User: The target is DNA-directed RNA polymerase subunit Rpo11 from a Nitrososphaerales archaeon.

Target sequence: MMPNYLSKKDDVLEVRFVNEDIALADILHHELLKDEKVIFAGVAPSHPLLAENKLIIQSKGDPTKILLRSVERALATIKEMLDKTESILGKRGV

Starting antibody Fv, numbered sequentially along each chain: VH: QVQLVQSGAEVKKPGSSVKVSCKASGGTLSYYLISWVRQAPGQGLEWMGSIFQGYDFLNYAQKFQGRVTITADESTSTAYMELSSLRSEDTAVYYCARNDEPEGVHWGQGTLVTVSS VL: DIQMTQSPSSVSASVGDRVTITCRASQGDIRNLNWYQQKPGKAPKLLIYARSHLVSGVPSRFSGSGSGTDFTLTISSLQPEDFATYYCQQKYNTQTFGQGTKVEIK

Here is the predicted structure of the unmutated complex.
């Protein structure tokens, strides 16, 4: 999964995900809604016949920085789940 | 400063369609999120869908998917909402709104659509 | 989709009273939550965006707070012009309003 295209104006960032499924864009969208500087965040298919998804972010402040910290939060959540799983396995018989 | 002016009230028969317009004066629509919200008599606000035309974003509430069509015409600064297969429970005031957060939200004056048999 | 449950459905209050309205989301950690005021025959007016930020020109007696799934609009000292219906709104990919809270004169 990688963004193939970024477009930025003053308060709006558009990110296109080619060959990504909607679930990955939804993960980032969910994290964006936790950010109080986000005015609008939306996910939609950009073409009905292609597996292309579009994430649009409008924010107070720099939407690129906001996207980056949302990615960091998503990664931290995954890391926390991994650590808990490893702890359970290390406590074998608990 | 921006003002949203909606088309006038309409009386419709069940099974027909209605198309409500929302024209911006003193501003534009293309680079703002435009939402359509209705309110049945004595009831709460109900979101129908939104368009962010400058970014090719369009989203509908699941309840209205298949019956609602939202469009916009940049050259006239006008958004449209069309609701088909009308029923009596579609009687409501229909609002358009332009999201100007953090400054606020600009609402149209509302359009009463009455569906009667 | 996220459902918004507002309570109470109505409040009878006097001028000067503190009024608290709650809104609960069906799923958690929403920060993009708005509060609107609506008077009869008028379009809604945005009071608070992003959970707690006052729109410019809105009196400071209005405040918003909350975290996780629970959000609150507070009117610290009710004024005659505050008798209206209030709605919360979440703006995930779709949008959902609470069912409204009517604030009435006692």
């Amino acid at each position: 999964m990688m963004p193939n295209y970024l477009s930025k104006k003053d308060d709006v960032l558009e990110v296109r995900f080619v060959n990504e499924d909607i679930a990955l864009a939804d993960i980032l969208h969910h994290e964006l809604l936790k950010d109080e500087k986000v005015i609008f965040a939306g996910v939609a298919p950009s073409h009905p016949l292609l597996a292309e998804n579009k994430l649009i972010i409008q924010s107070k402040g720099d939407p690129t920085k906001i996207l980056l910290r949302s990615v960091e939060r998503a990664l931290a959540t995954i890391k926390e789940m991994l650590d808990k799983t490893e702890s359970i396995l290390g406590k074998r018989g608990v | 400063q921006v003002q949203l002016v909606q088309s006038g009230a309409e009386v419709k028969k069940p099974g027909s369609s209605v198309k409500v317009s929302c024209k911006a004066s003193g501003g534009t629509l293309s680079y703002y999120l435009i939402s359509w919200v209705r309110q049945a008599p004595g009831q709460g606000l109900e979101w129908m869908g939104s368009i962010f035309q400058g970014y090719d974003f369009l989203n509908y509430a699941q309840k209205f998917q298949g019956r609602v069509t939202i469009t916009a015409d940049e050259s006239t600064s006008t958004a449209y909402m069309e609701l088909s297969s009308l029923r009596s429970e579609d009687t409501a005031v229909y609002y358009c709104a332009r999201n100007d957060e953090p400054e606020g939200v600009h609402w149209g004056q509302g359009t009463l659509v009455t569906v009667s048999s | 989709d996220i459902q918004m449950t507002q309570s109470p459905s109505s409040v009878s209050a006097s001028v000067g009273d503190r009024v608290t309205i709650t809104c609960r989301a069906s799923q958690g950690d929403i920060r993009n939550l708005n509060w609107y005021q609506q008077k009869p025959g008028k379009a809604p007016k945005l009071l608070i965006y992003a959970r707690s930020h006052l729109v410019s020109g809105v009196p400071s007696r209005f405040s918003g707070s909350g975290s996780g799934t629970d959000f609150t609009l507070t009117i610290s000292s009710l004024q005659p012009e505050d008798f209206a219906t209030y709605y919360c709104q979440q703006k995930y990919n779709t949008q959902t309003f609470g069912q409204g809270t009517k604030v009435e004169i006692k």

All structures and binding effects discussed here are computed predictions, not measurements.

Is the mutant with VH D56R and VL Y49M an upgrade or a downgrade for binding?

Expert: A predicted downgrade. VH D56 grazes target K54, and the framework residue VL Y49 grazes target K60. The mutant cannot be placed reliably on the target. Arginine might repel the nearby lysine, but either mutation could be responsible.

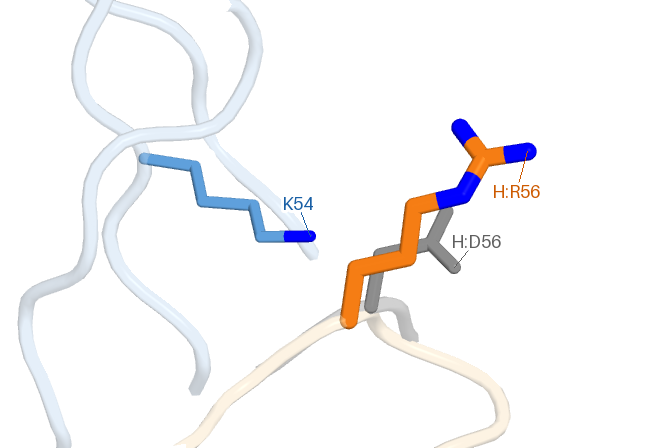
VH D56R beside target K54, with the old side chain gray, the new one orange and the target's residues blue. In every panel, a dashed line is a polar contact in that particular model; some don't hold up in repeat predictions, and the text doesn't count them.

User: Does VH F57A give better affinity than the starting design has?

Expert: No, poorer predicted affinity. This CDR-H2 phenylalanine lies against target F40, G42, A44 and I56, and with alanine no dependable binding mode emerges. A methyl group is probably too small to cover that nonpolar surface.

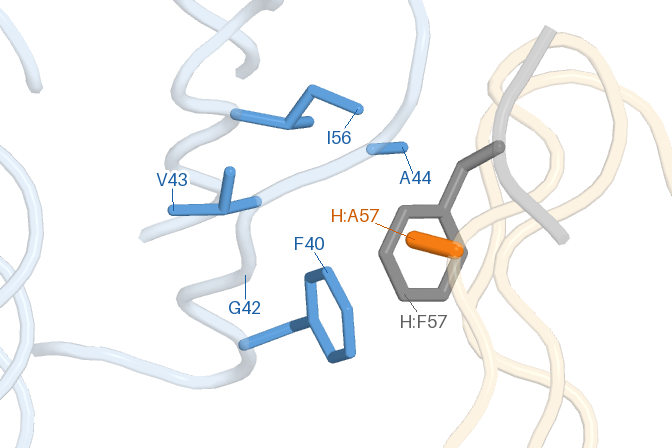
VH F57A with target F40, G42, V43, A44 and I56.

User: Would the VH L33F mutant outcompete the starting design?

Expert: No, it is predicted to lose. VH L33, in CDR-H1, rests against target F40, while the mutant's placement is uncertain. Phenylalanine is also hydrophobic, so its greater bulk and rigid shape may be the problem.

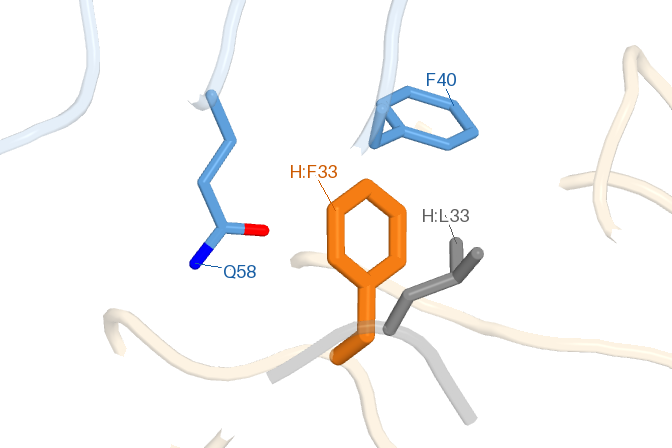
VH L33F with target F40 and Q58.

User: How would you describe the impact of VH E101Q?

Expert: Negligible, by prediction. In CDR-H3, the glutamate leans on target I39, whereas glutamine only brushes I39 and K60. VH P102 gains packing against target K37 and I39, and VH Y31 a backbone hydrogen bond to target Q58, but VL D29 loses its salt bridge to target K34. These changes may cancel, and the starting design stays.

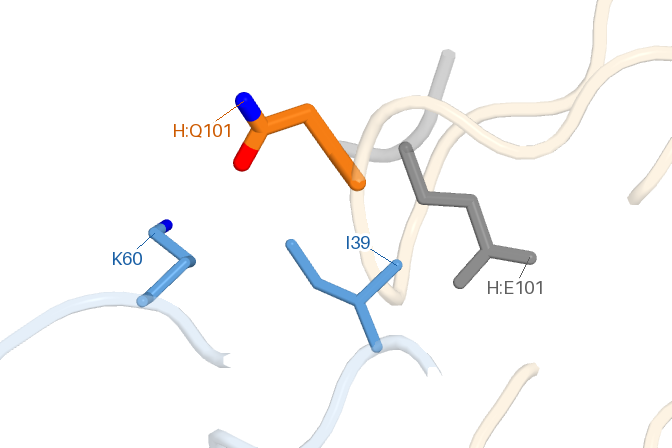
VH E101Q with target I39 and K60.

User: Does VH D56W with VH E101W strengthen or weaken the complex?

Expert: It is predicted to weaken it. Large indole rings replace the acidic side chains beside target K54 and I39, and no trustworthy arrangement results. Crowding at either site is plausible.

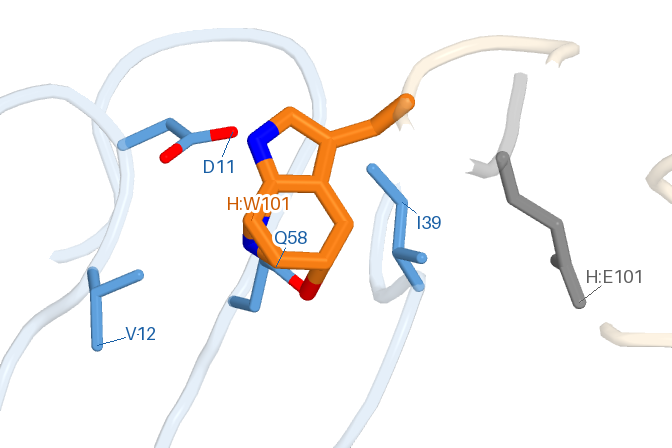
VH E101W with target D11, V12, I39 and Q58.

User: Is VH F57N with VH N99K an upgrade or a downgrade?

Expert: A computed downgrade, again without a well-defined complex. Asparagine removes the ring covering target F40, G42, A44 and I56, while lysine puts a charge where VH N99 skims target I39. Both seem ill suited to nonpolar neighbors, though their effects cannot be separated.

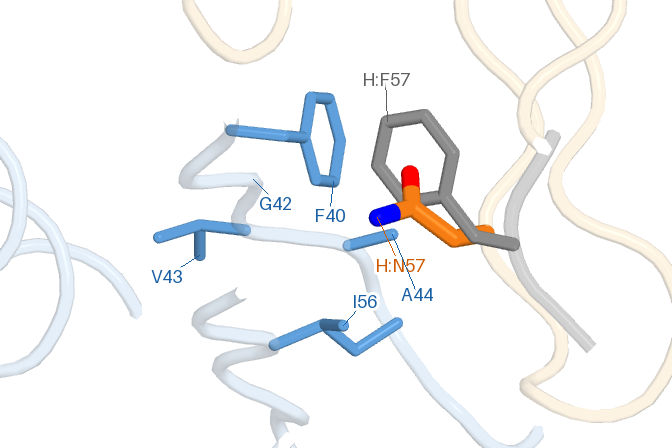
VH F57N, overlaid on the earlier design's pose, with target F40, G42, V43, A44 and I56.

User: Does VL R31P give better affinity than the starting design has?

Expert: Yes, far better predicted affinity. In CDR-L1, arginine lies against target L33 and K34; proline keeps those contacts and adds H30 on the same helix. VL D29 gains a backbone hydrogen bond to target H30 and VH P102 reaches target K60, although the salt bridge from VL R51 to target E36 disappears. Proline may stiffen the loop in a shape that fits the helix, and it removes a positive charge near K34. This becomes the best design so far.

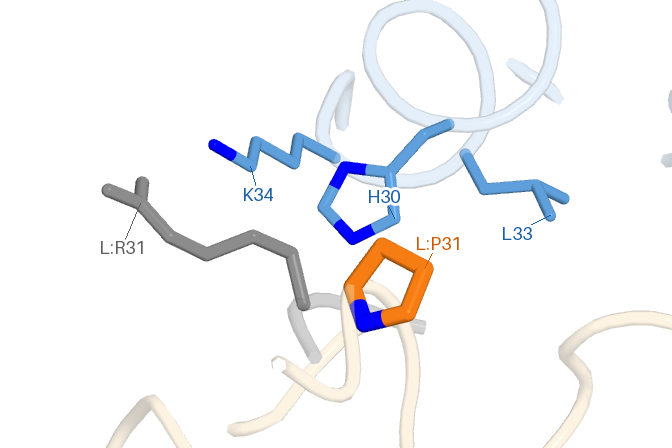
VL R31P with target H30, L33 and K34, the old binder overlaid on the new pose.

User: Would VH F52Y with VL P31A outcompete the best design so far?

Expert: No, it is predicted to lose by a wide margin. VH F52 packs against target F40 and Q58; tyrosine keeps F40 and hydrogen-bonds to Q58. The binder shifts, and VL A31 meets target K34 and D35, bonding backbone to backbone with L33. Both it and VL D29 lose target H30. Slipping along the helix may outweigh the new hydrogen bonds, but either mutation could cause it.

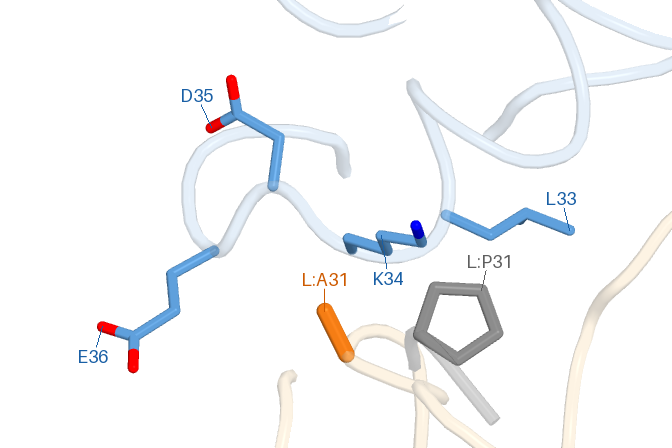
VL P31A with target L33, K34, D35 and E36, the old binder overlaid on the new pose.

User: What is the impact of VH Y31N with VH F57Y?

Expert: Positive, according to the prediction. In CDR-H1, VH N31 trades tyrosine's packing and hydrogen bond with target K9 for a hydrogen bond to D11, keeping the backbone bond to Q58. VH Y57 preserves the ring's contacts with target F40, G42, V43 and I56 and adds A44, consistent with this patch suiting an aromatic. The credit cannot be divided, and both mutations join the best design so far.

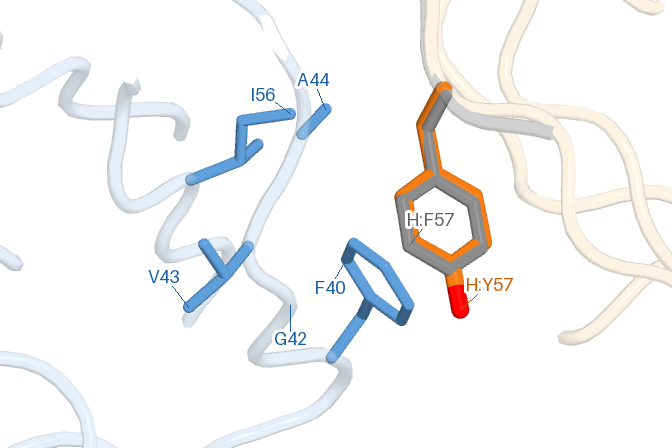
VH F57Y with target F40, G42, V43, A44 and I56.

User: Does VL H53K with VL Y92S strengthen or weaken the complex?

Expert: Neither, in the model. In CDR-L2, lysine keeps histidine's packing against target E36 and adds a salt bridge. In CDR-L3, serine gives up most of tyrosine's contact with target H29, H30 and L33. New polar contacts, from VL D29 to target K34 and VL N93 to target H29, may compensate. Neither mutation is kept.

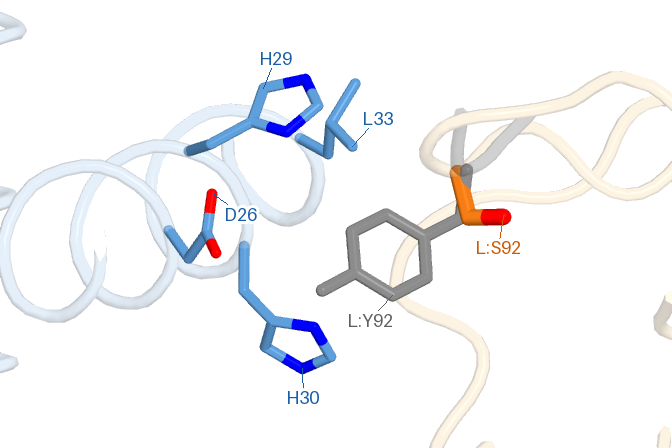
VL Y92S with target D26, H29, H30 and L33.

User: Is VH F52W with VL Y92Q an upgrade or a downgrade?

Expert: A large predicted downgrade. Tryptophan adds target V12 and I56 to phenylalanine's contacts with F40 and Q58, but VH N31 loses its hydrogen bonds and VH D56 its salt bridge to target K54. VL Q92 retains target L33 while losing H29 and H30. The bigger ring may displace its neighbors, though the glutamine could also contribute.

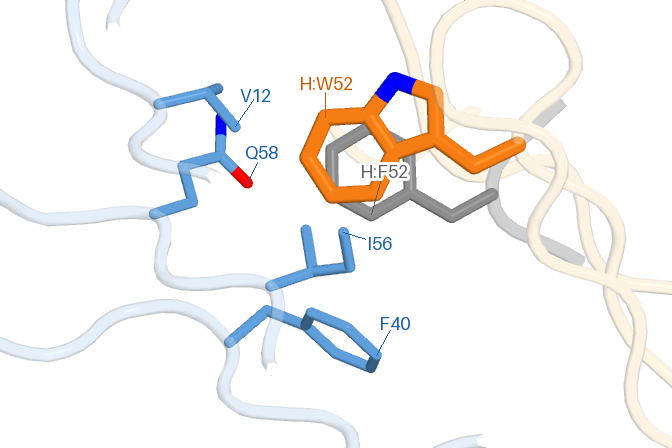
VH F52W with target V12, F40, I56 and Q58.

User: Does VH D56S with VL Y92F give better affinity than the best design so far has?

Expert: No, poorer affinity is expected. Serine cannot form aspartate's salt bridge to target K54, and phenylalanine keeps target H30 and L33 but loses H29. The bridge from VH E103 to target K60 and the hydrogen bond from VH N31 to target D11 also go. No single loss clearly explains the decline.

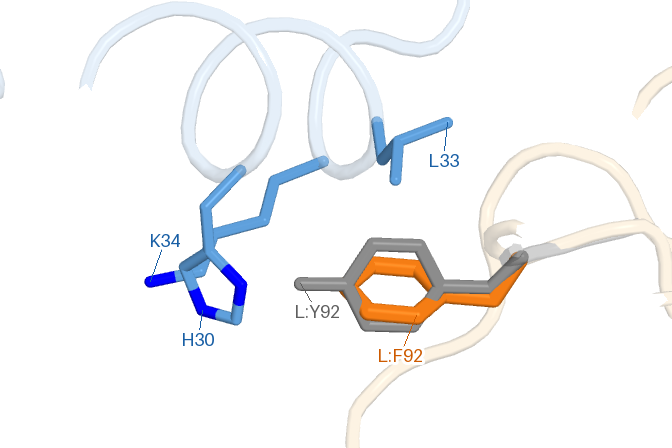
VL Y92F with target H30, L33 and K34, the old binder overlaid on the new pose.

User: Would VH N99L with VH E101S outcompete the best design so far?

Expert: Yes, it is predicted to. Leucine replaces asparagine's hydrogen bond to the backbone of target I39 with packing against that residue. Serine, like the glutamate, only brushes I39. VH P102 settles against target E36, K37 and I39, although the polar links to target D11 and K60 are lost. Closer nonpolar packing by CDR-H3 may explain the gain, and the pair is carried forward together.

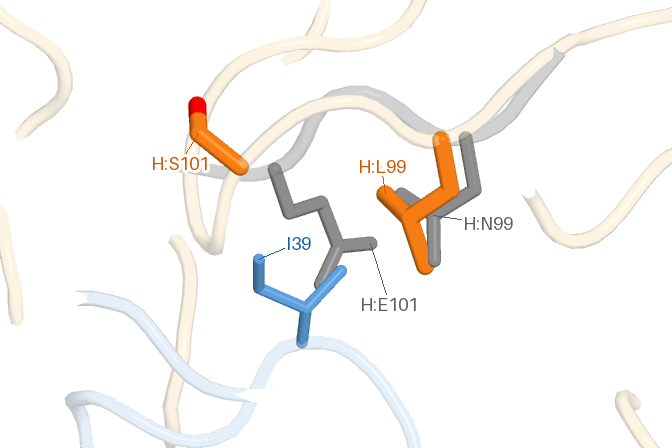
VH N99L and VH E101S with target I39.

User: How would you describe the impact of VL P31A with VL H53R?

Expert: Negative, in the prediction. Alanine keeps target L33 but loses H30, while arginine swaps packing against target E36 for a salt bridge. VL Y92 also loses target H29, and VL R51 its packing on target K34. Both mutants containing VL P31A lose contact with H30, which suggests proline matters, though neither isolates it.

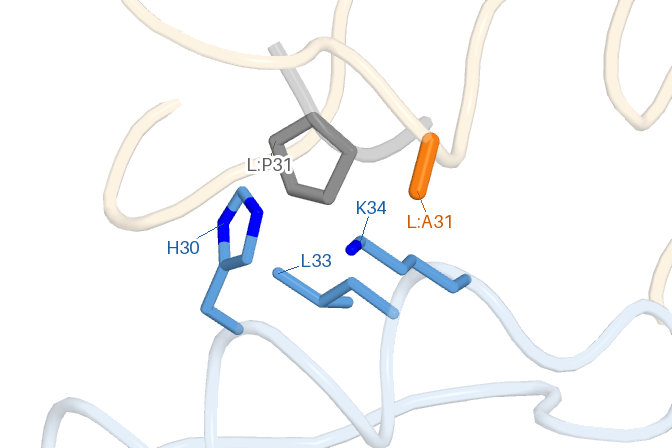
VL P31A with target H30, L33 and K34.

User: Does VH D56G with VL H53K strengthen or weaken the complex?

Expert: It is predicted to do neither. Glycine gives up the salt bridge to target K54, lysine gains one to target E36, and VH Y57 picks up target A44. This could be an even trade, or both bridges could be worth little.

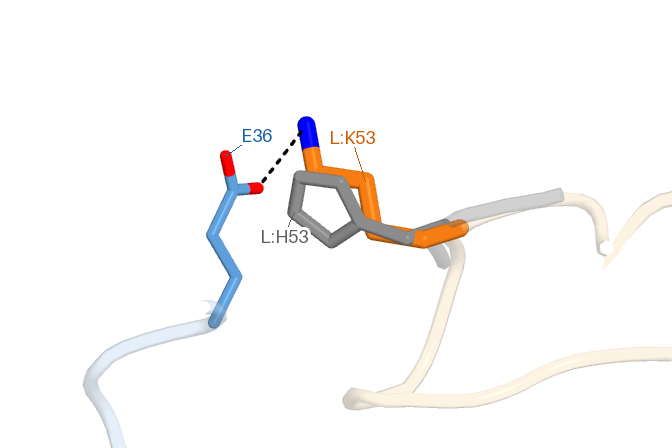
VL H53K beside target E36.

User: Is VL H53K alone an upgrade or a downgrade?

Expert: Neither; a predicted sideways move. Lysine packs against target E36 as histidine does and adds the salt bridge, perhaps gaining little because both charges must shed water to pair. Since the previous mutant is also level, VH D56G appears to cost little, so losing the K54 bridge is a doubtful explanation for the earlier decline with VH D56S.

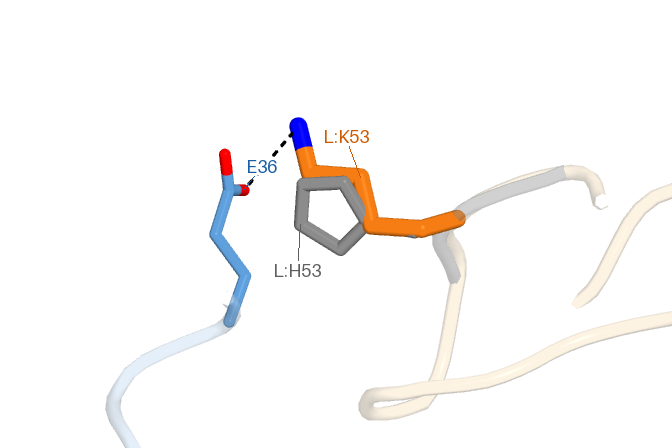
VL H53K as a single mutation, with target E36.

User: Does VL K91L give better affinity than the best design so far has?

Expert: No, about equal predicted affinity. This CDR-L3 lysine only grazes target L33 and I39, and leucine grazes just L33. A hydrophobic side chain probably offers little when it sits too far away to pack.

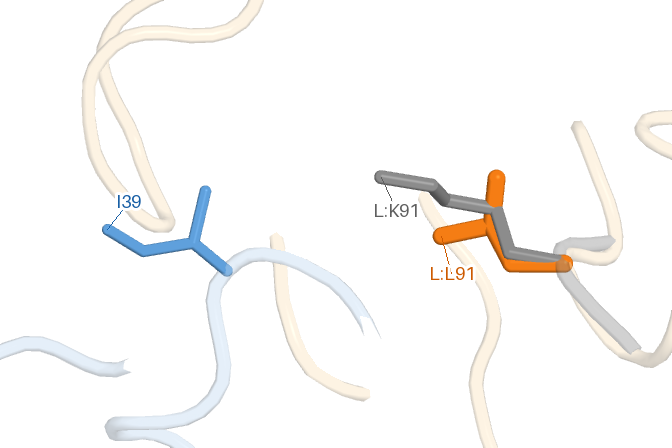
VL K91L with target I39.

User: Would VL Y92S with VL N93D outcompete the best design so far?

Expert: Plausibly not; they are modelled as evenly matched. Serine loses tyrosine's packing on target H29, H30 and L33, and aspartate, like asparagine, merely skims H29. VL D29 now bonds to target H30 through its side chain instead of its backbone. The contacts do not explain why losing the ring costs so little.

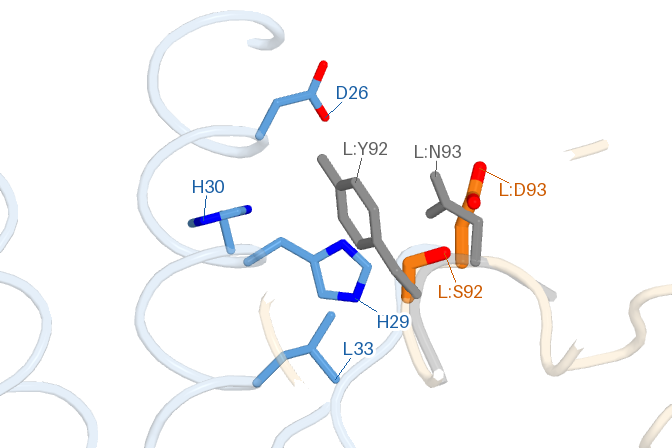
VL Y92S and VL N93D with target D26, H29, H30 and L33.

User: Which design comes out best overall?

Expert: The one carrying VL R31P with VH Y31N, F57Y, N99L and E101S. It is predicted to bind far better than the start, with a confidently modelled interface.

Its sequence: VH: QVQLVQSGAEVKKPGSSVKVSCKASGGTLSNYLISWVRQAPGQGLEWMGSIFQGYDYLNYAQKFQGRVTITADESTSTAYMELSSLRSEDTAVYYCARLDSPEGVHWGQGTLVTVSS VL: DIQMTQSPSSVSASVGDRVTITCRASQGDIPNLNWYQQKPGKAPKLLIYARSHLVSGVPSRFSGSGSGTDFTLTISSLQPEDFATYYCQQKYNTQTFGQGTKVEIK

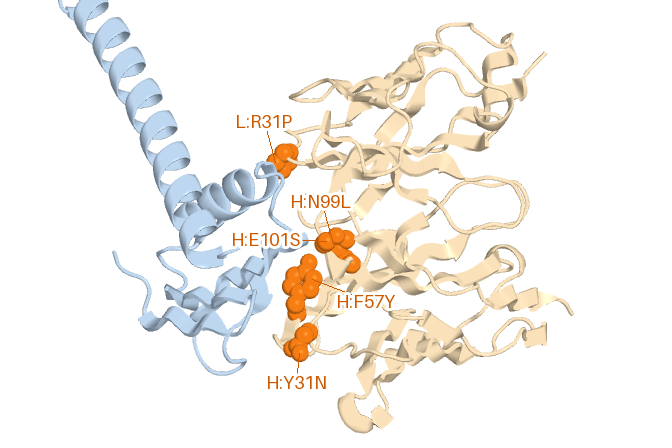
The whole final complex, with the target pale blue, the binder pale orange and side chains that differ from the start as orange spheres.

User: What does this target want from a binder?

Expert: The predictions favor well-fitted packing on two surfaces. On the strands around target F40 and I56, they favor an aromatic at VH 57, leucine at VH 33 and phenylalanine at VH 52, with VH Y55 covering target V12, E14 and I56. Nearby, VH L99, introduced with the small VH S101, joins VH P102 against target I39.

On the helix bearing target H30, L33 and K34, they favor proline at VL 31, the clearest single gain, flanked by hydrogen bonds from VL D29 and N32. VL Y92 packs there too, but serine is tolerated in the pairs tried.

The predictions argue against shrinking VH 57 or enlarging VH 33. With less certainty, because the mutations come in pairs, they also disfavor larger rings at VH 52, bulky residues at VH 56 and alanine at VL 31. An added salt bridge to target E36 brings no predicted gain, so fit appears to matter more here than extra charge pairs.